# Side-chain changes in a minibinder against a Nocardia anti-sigma factor antagonist

The target was an anti-sigma factor antagonist from Nocardia.

Target sequence: MSAIAVLQRQTDAANPDGVGPSPAHVRDQRRHYTVVRVEGELDAAVAAMFGKSLDQAVGSSTRAVVLDLRRTRFLSIRSARSLAAAKTAAAEAGVDLRLVCGRAEIERVLKITGTRPLFRFYATMQSALEG

Starting binder sequence: MSKEEIKEFLLRLAEILEKNGYKFFAEVLREMAEDVDEEGDDDDYSMEVKISVKGGVLNIYIKLSSGAKAEFMFSKDVKKLKKEIEKLVKKFLQ

Structure prediction before any mutation:
Amino acid sequence: MSAIAVLQRQTDAANPDGVGPSPAHVRDQRRHYTVVRVEGELDAAVAAMFGKSLDQAVGSSTRAVVLDLRRTRFLSIRSARSLAAAKTAAAEAGVDLRLVCGRAEIERVLKITGTRPLFRFYATMQSALEG
Amino acid sequence: MSKEEIKEFLLRLAEILEKNGYKFFAEVLREMAEDVDEEGDDDDYSMEVKISVKGGVLNIYIKLSSGAKAEFMFSKDVKKLKKEIEKLVKKFLQ
């Protein structure tokens, strides 16, 4: 039942090659985001690969990585520790790692591992992409 | 592969994953397929697909020339999913 999807989508902002001004509305609509979605269980068997996937998403993102845990049914302590480490690494790289979570069970594991205070939780993907 | 063939591959893979109970993963692939339509009209558009099994985990990696990437990891139904997905890959990437 354990499955992880990492979607890394980088839409180039309207990046003018010249010195001219960028339209503010175009910048607001274009995002350099990576979305990581999890469906199923982040058990110990996938924890190492989950950590690597987060590291890769952070390393190839310029602004934010959004981790979508809305369909995650289980989070192991080892996977929560990988997530906390990824938040620290993202901050060092200037990348905002954001979390969308909708299950109390997942939030409890994040609290137990000391990971919960590291994140602002977003209820929807739209709010997380907006920041 | 043409952009049209890449889009069809992504949509077919989304169908496989949805039928196996992975609705969010299918949505990821459909979003990628929509991005193919929106990314330029360059005939040099390409897709890289990698499938591997390590430690009982099926890993499927997809990268589009636009820079969009998706990675899927499955620890259940590995043999079934691998067979279905490899059949699709052979159809489109031979």

All structures and outcomes below were predicted computationally and have not been tested experimentally.

## Mutant 1

When given F25->W, N59->Y and F72->S, the binder was predicted to bind less strongly. Binder F25 had rested against target A3, I4, A5 and E39, N59 against target M49, and F72 against target A5. The mutant could not be placed reliably, so its contacts offered no explanation, and the starting design remained the parent sequence.

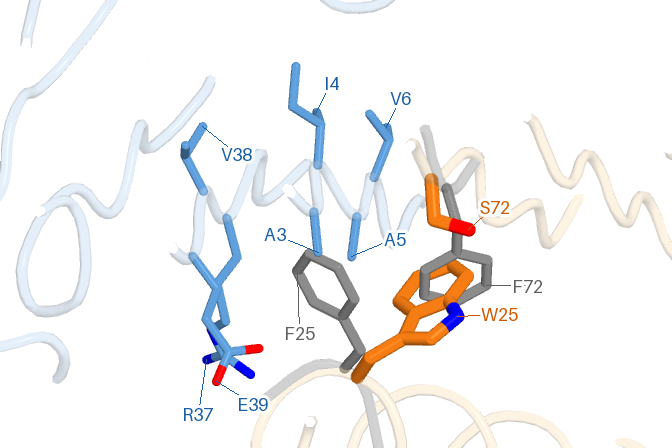
F25->W and F72->S, with old side chains in gray, new ones in orange, and target residues including A3, A5 and E39 in blue. Here and below, any dashes link polar atoms that lie close in one sampled model; only those that persist from model to model count as bonds in the text.

## Mutant 2

For V53->L with S75->F, the computed verdict was stabilizing for binding, and both entered the parent sequence. On the binder's third strand, F75 gave up serine's side-chain hydrogen bonds to target S2 but kept the backbone pairing and lay against target S2, A3, I4, V46 and M49. Covering this largely hydrophobic patch plausibly helped, whereas binder position 53 made no lasting contact, although neither change was tested alone.

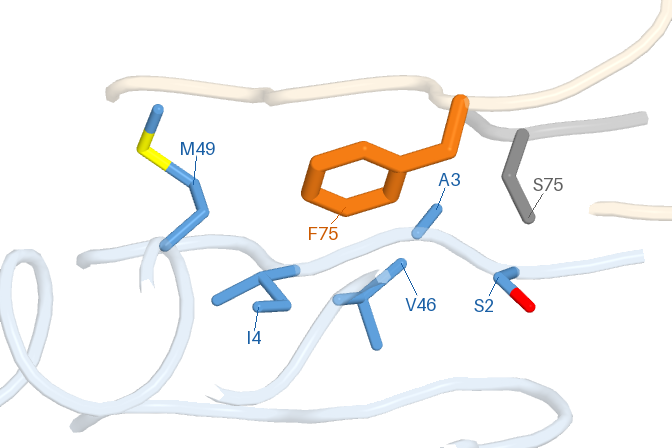
S75->F beside target S2, I4, V46 and M49.

## Mutant 3

Calculations indicated that F75->R disfavored complex formation, so F75 stayed. Arginine preserved the backbone bond to target S2, but its packing shrank to target V46 alone. A flexible, charged side chain was probably a poor cover for this nonpolar surface.

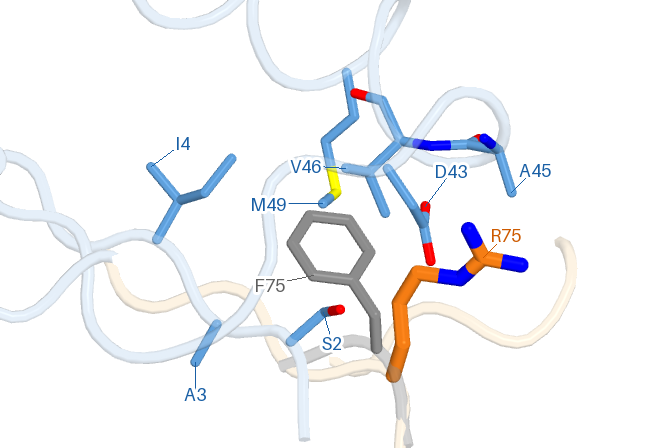
F75->R near target S2, D43, V46 and M49.

## Mutant 4

The mutant carrying Y22->F, I60->L and A70->G was predicted to perform better than the parent sequence, and replaced it. Without its hydroxyl, binder loop residue 22 still met target M1, A3 and E39 and also reached S2. Binder L60 stayed out of the interface, and G70, like the alanine, only grazed target V6 and L7. The gain could not be assigned to one change.

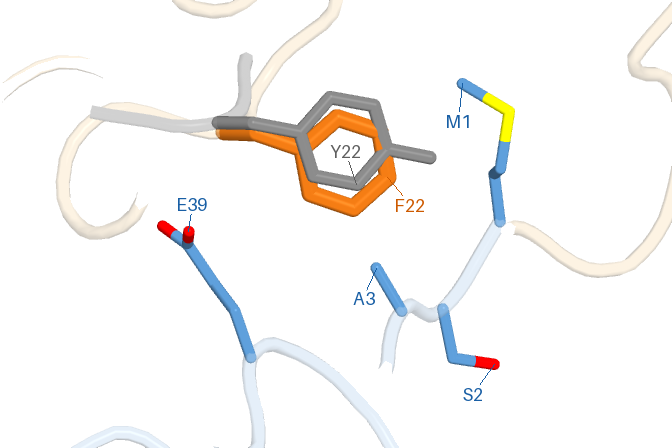
Y22->F beside target M1, S2, A3 and E39.

## Mutant 5

Together, E27->D, E71->D and M73->Q weakened predicted affinity and were discarded. Binder strand positions 71 and 73 kept their backbone bonds, but Q73 exchanged methionine's packing against target I4 for a hydrogen bond to target S53. Binder D27 lost a marginal contact with target R71. The polar bond may not have repaid the lost hydrophobic contact.

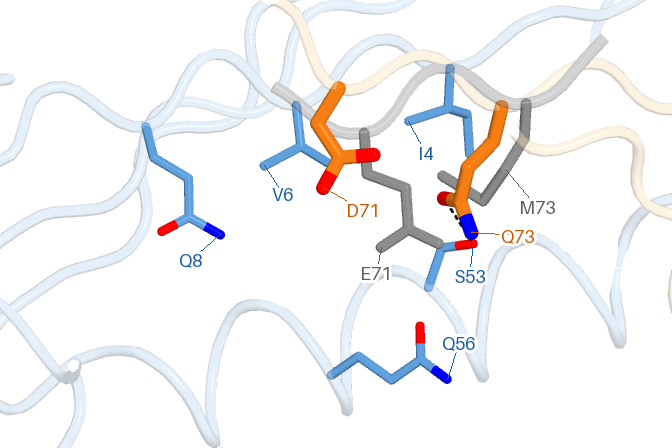
M73->Q and E71->D near target I4, V6 and S53.

## Mutant 6

Given F22->E, modelled binding dropped, and F22 was retained. Glutamate packed only against target M1 and brought a negative charge close to target E39, which lost its hydrogen bonds from the backbone of binder K23 and F25. Repulsion and the missing ring probably both contributed, despite new salt bridges elsewhere.

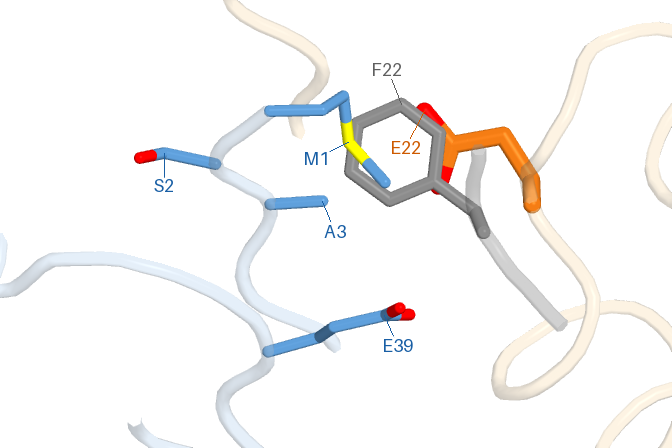
F22->E beside target M1, A3 and E39.

## Mutant 7

When given D35->H and E71->V, the binder was expected to bind far less strongly, and neither change was kept. D35, on the binder's second helix, had formed a salt bridge with target R9, which histidine would be unlikely to preserve. Binder E71 had paired with target V6 through its backbone. No dependable complex emerged to separate the two effects.

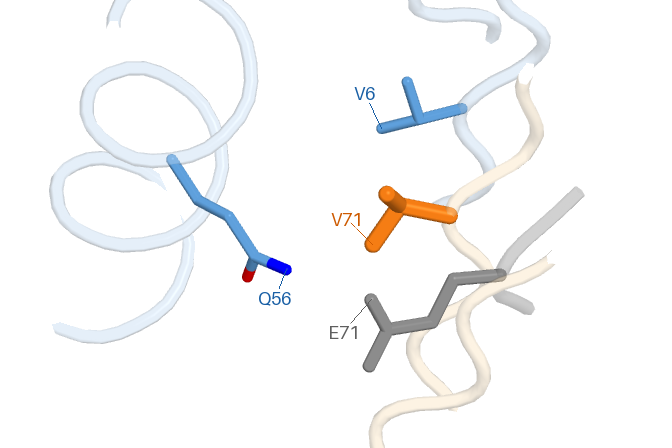
E71->V near target V6 and Q56.

## Mutant 8

For F75->I, the computed verdict was destabilizing for binding, and the parent sequence stood. Isoleucine still touched target V46 and M49 but no longer reached A3 and I4. Hydrophobicity alone therefore seemed insufficient, with the breadth of an aromatic ring better suited to spanning the patch.

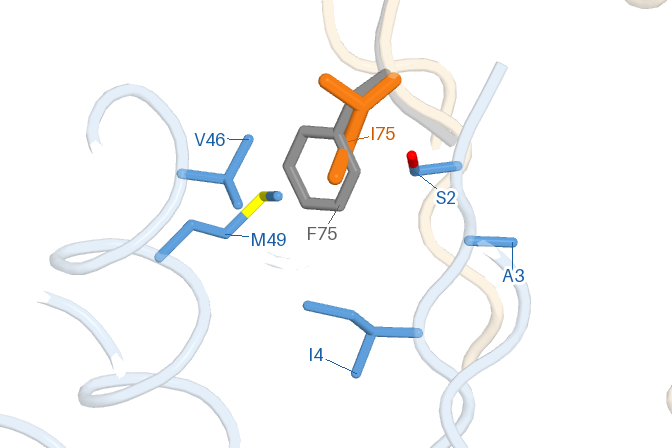
F75->I beside target A3, I4, V46 and M49.

## Mutant 9

Calculations indicated that F25->Y with D35->Q strongly disfavored complex formation, and both were dropped. Binder F25, on the second helix, had been enclosed by target A3 to A5 and R37 to E39. An added hydroxyl might have crowded this site, while glutamine removed the charge facing target R9. Without a trustworthy structure for the mutant, both explanations remained conjecture.

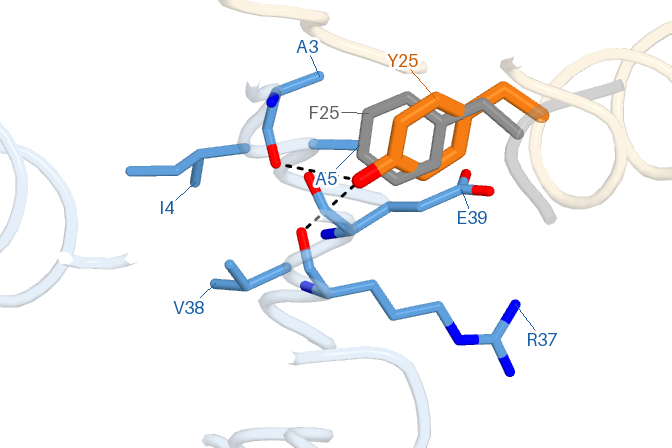
F25->Y among target A3, A5, R37 and E39.

## Mutant 10

The mutant carrying F24->Y, F25->Y and V28->A was predicted to perform far worse than the parent sequence and was set aside. Both tyrosines lacked the backbone hydrogen bonds that the phenylalanines had made to target E39, although Y25 now bonded to the backbone of target A3, A5 and R37. The smaller A28 touched target L7 but lost R37. The new polar contacts apparently did not offset these losses.

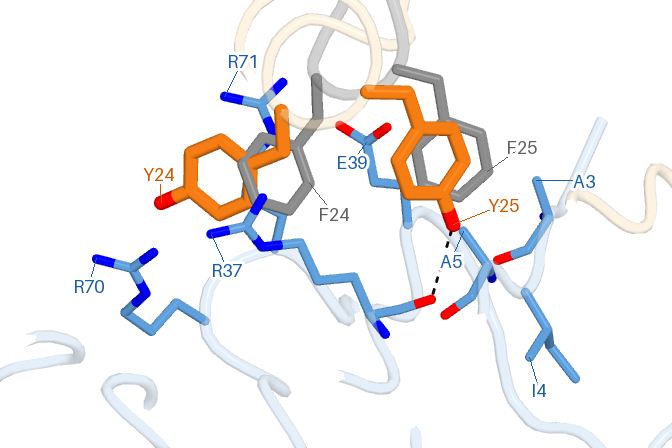
F25->Y and F24->Y near target A5, R37, E39 and R71.

## Mutant 11

On its own, F25->I greatly improved predicted affinity, and it joined the parent sequence. Isoleucine gave up target I4 and V38 but kept A3, A5, R37 and E39, including the backbone bond to E39. Meanwhile, binder F24 gained a backbone hydrogen bond to target R37, binder M32 met target L7, and binder E38 formed a salt bridge with target R31. The smaller side chain may have let the whole helix settle more favorably.

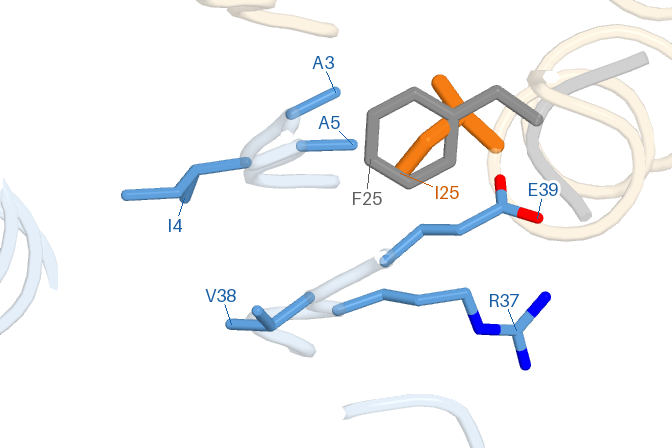
F25->I among target A3, A5, R37 and E39.

## Mutant 12

Given E71->A and F72->D, modelled binding dropped sharply, and the parent sequence was kept. The binder adopted a different pose, losing both the backbone bond from position 71 to target V6 and the packing of position 72 against target A5. A carboxylate facing that nonpolar residue could have disrupted strand pairing, although its effect was not isolated.

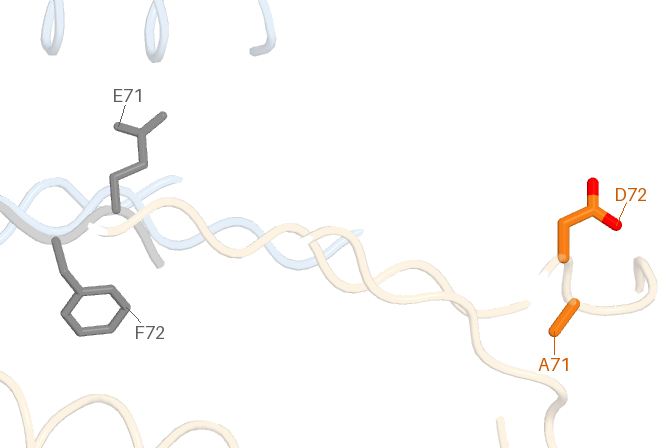
E71->A and F72->D, with the old binder overlaid on the new pose and no target residue near enough to draw.

## Mutant 13

When given I25->L, F74->M and F75->Y, the binder was predicted to bind about as strongly, and the changes were not adopted. Binder L25 kept its backbone bond to target E39 but lost target R37, and M74 still touched target A3. Y75 still covered target V46 and M49 and added a hydrogen bond to the backbone of target E41. These conservative changes were either individually tolerated or offset one another.

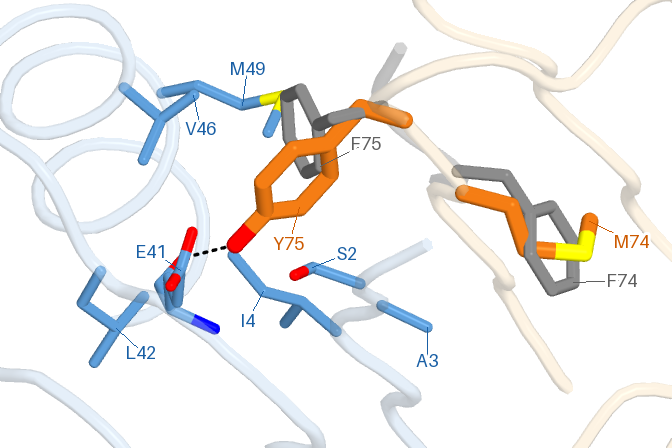
F75->Y and F74->M near target A3, E41, V46 and M49.

## Mutant 14

For I25->L, D35->E and E71->R, the computed verdict was strongly destabilizing for binding, and none was carried forward. Binder L25 and R71 preserved the earlier contacts. Binder D35 had bridged target R9 and R31, whereas E35 reached only R9, and binder E31 lost its own bridge to R9. The longer acid may have upset this charge network, though the charge reversal at binder position 71 could also have mattered.

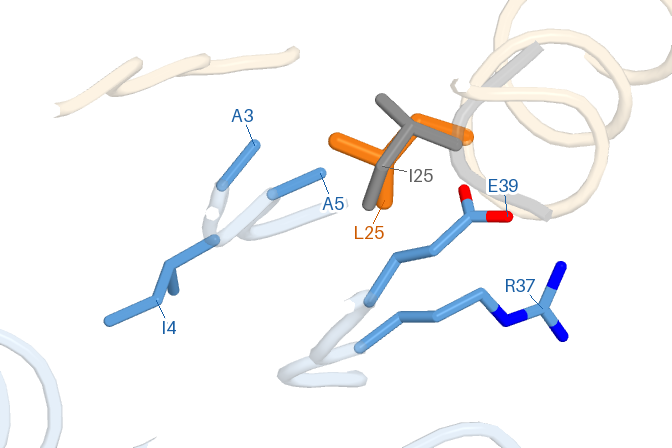
I25->L among target A3, A5, R37 and E39.

## Mutant 15

Calculations indicated that E71->V was roughly neutral toward complex formation, so E71 stayed. The bond to target V6 persisted, as suited a backbone interaction and a strand-favoring residue such as valine. This cast suspicion on D35->H in mutant 7, although the parent sequence had since changed.

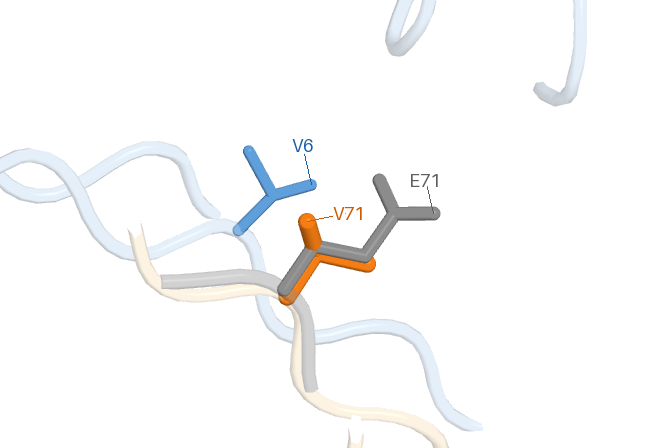
E71->V beside target V6.

## Mutant 16

The mutant carrying G67->E and K76->R was predicted to perform on par with the parent sequence, which was retained. Where glycine had only brushed the target, E67 leaned on target Q10 but approached the like charge of target D12, perhaps cancelling any benefit. At binder loop position 76, arginine preserved lysine's salt bridge to target D43.

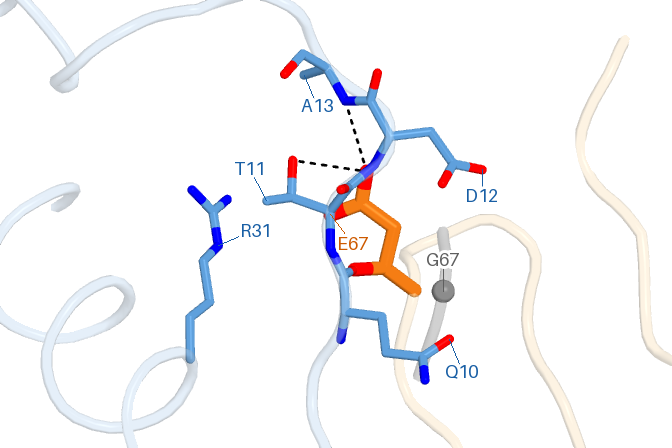
G67->E near target Q10, D12 and R31.

## Mutant 17

Together, K3->I, F24->D and G67->S greatly weakened predicted affinity and were rejected. Binder F24 had lain across target R37, E39, D68, R70 and R71. Aspartate formed a salt bridge with target R71 but lost much of that packing and the backbone bond to R37, and sat near the negative E39. This probably outweighed a new backbone bond from S67 to target Q10, while binder position 3 remained outside the interface.

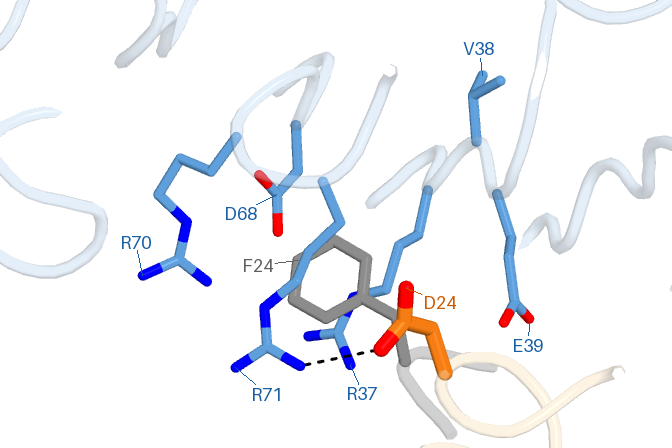
F24->D among target R37, E39, D68 and R71.

## Mutant 18

Given F75->D, modelled binding dropped, and F75 again stayed. Aspartate hydrogen-bonded to target S2 much as the original serine had, but lost target I4 and placed a charge against V46 and M49. The cost of stripping water from that charge likely exceeded the value of the added bonds.

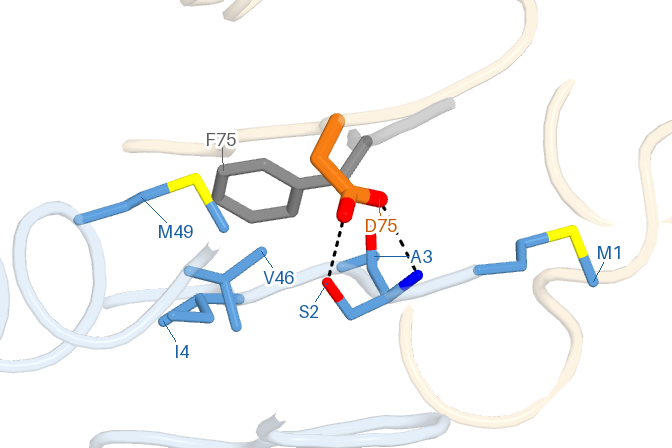
F75->D beside target S2, I4, V46 and M49.

## Mutant 19

When given F24->Q and K69->Q, the binder was predicted to bind far less strongly, and the parent sequence stood. Binder Q69 maintained the backbone pairing with target Q8. Q24 gained a hydrogen bond to target D68 but lost contact with target R70 and the backbone bond to target R37. As in mutant 17, removal of the ring was the likelier cause, though unproven.

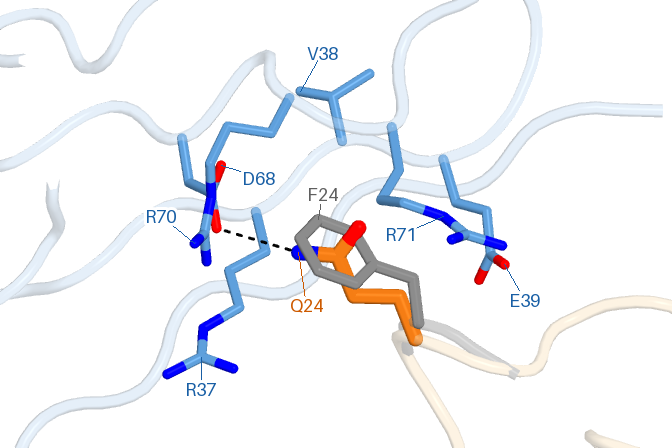
F24->Q among target R37, E39, D68 and R70.

## The final design and the target's preferences

The best design was mutant 11, which carried Y22->F, F25->I, V53->L, I60->L, A70->G and S75->F. It was predicted to bind far better than the starting design, with a confidently modelled interface.

Final binder sequence: MSKEEIKEFLLRLAEILEKNGFKFIAEVLREMAEDVDEEGDDDDYSMEVKISLKGGVLNLYIKLSSGAKGEFMFFKDVKKLKKEIEKLVKKFLQ

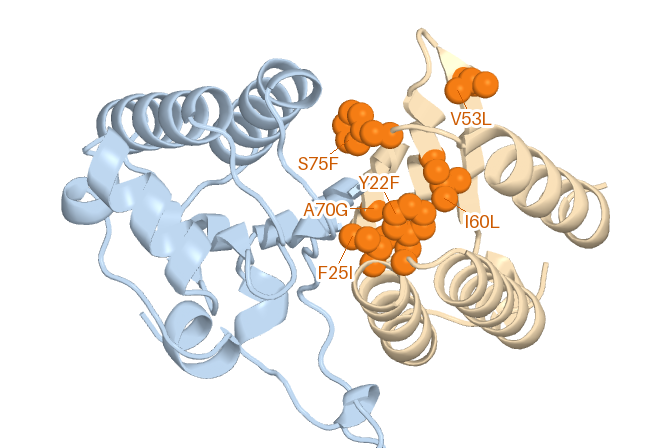
The final complex, with the target pale blue, the binder pale orange, and side chains differing from the start as orange spheres.

The predictions favored a binder strand whose positions 69, 71, 73 and 75 paired with the backbone of target Q8, V6, I4 and S2. Along it, they favored nonpolar side chains at 72 to 74 and an aromatic ring at 75 over target I4, V46 and M49. Arginine, aspartate and isoleucine all fell short at 75, whereas position 71 tolerated valine.

Around the binder's second helix, the predictions favored phenylalanine at 22 and 24 and a compact aliphatic residue, best isoleucine, at 25, with the backbone of 23 to 25 hydrogen-bonded to target E39. Binder acids E31, D35 and E38 engaged the cluster of target R9, R30, R31 and R37.

The modelling argued against an acid at binder position 22 and, from combined changes only, against polar replacements at 24, 72 or 73, larger rings at 25, and any tested replacement of D35. Mutants that traded nonpolar packing for new hydrogen bonds or salt bridges at the changed position were generally predicted to bind less well.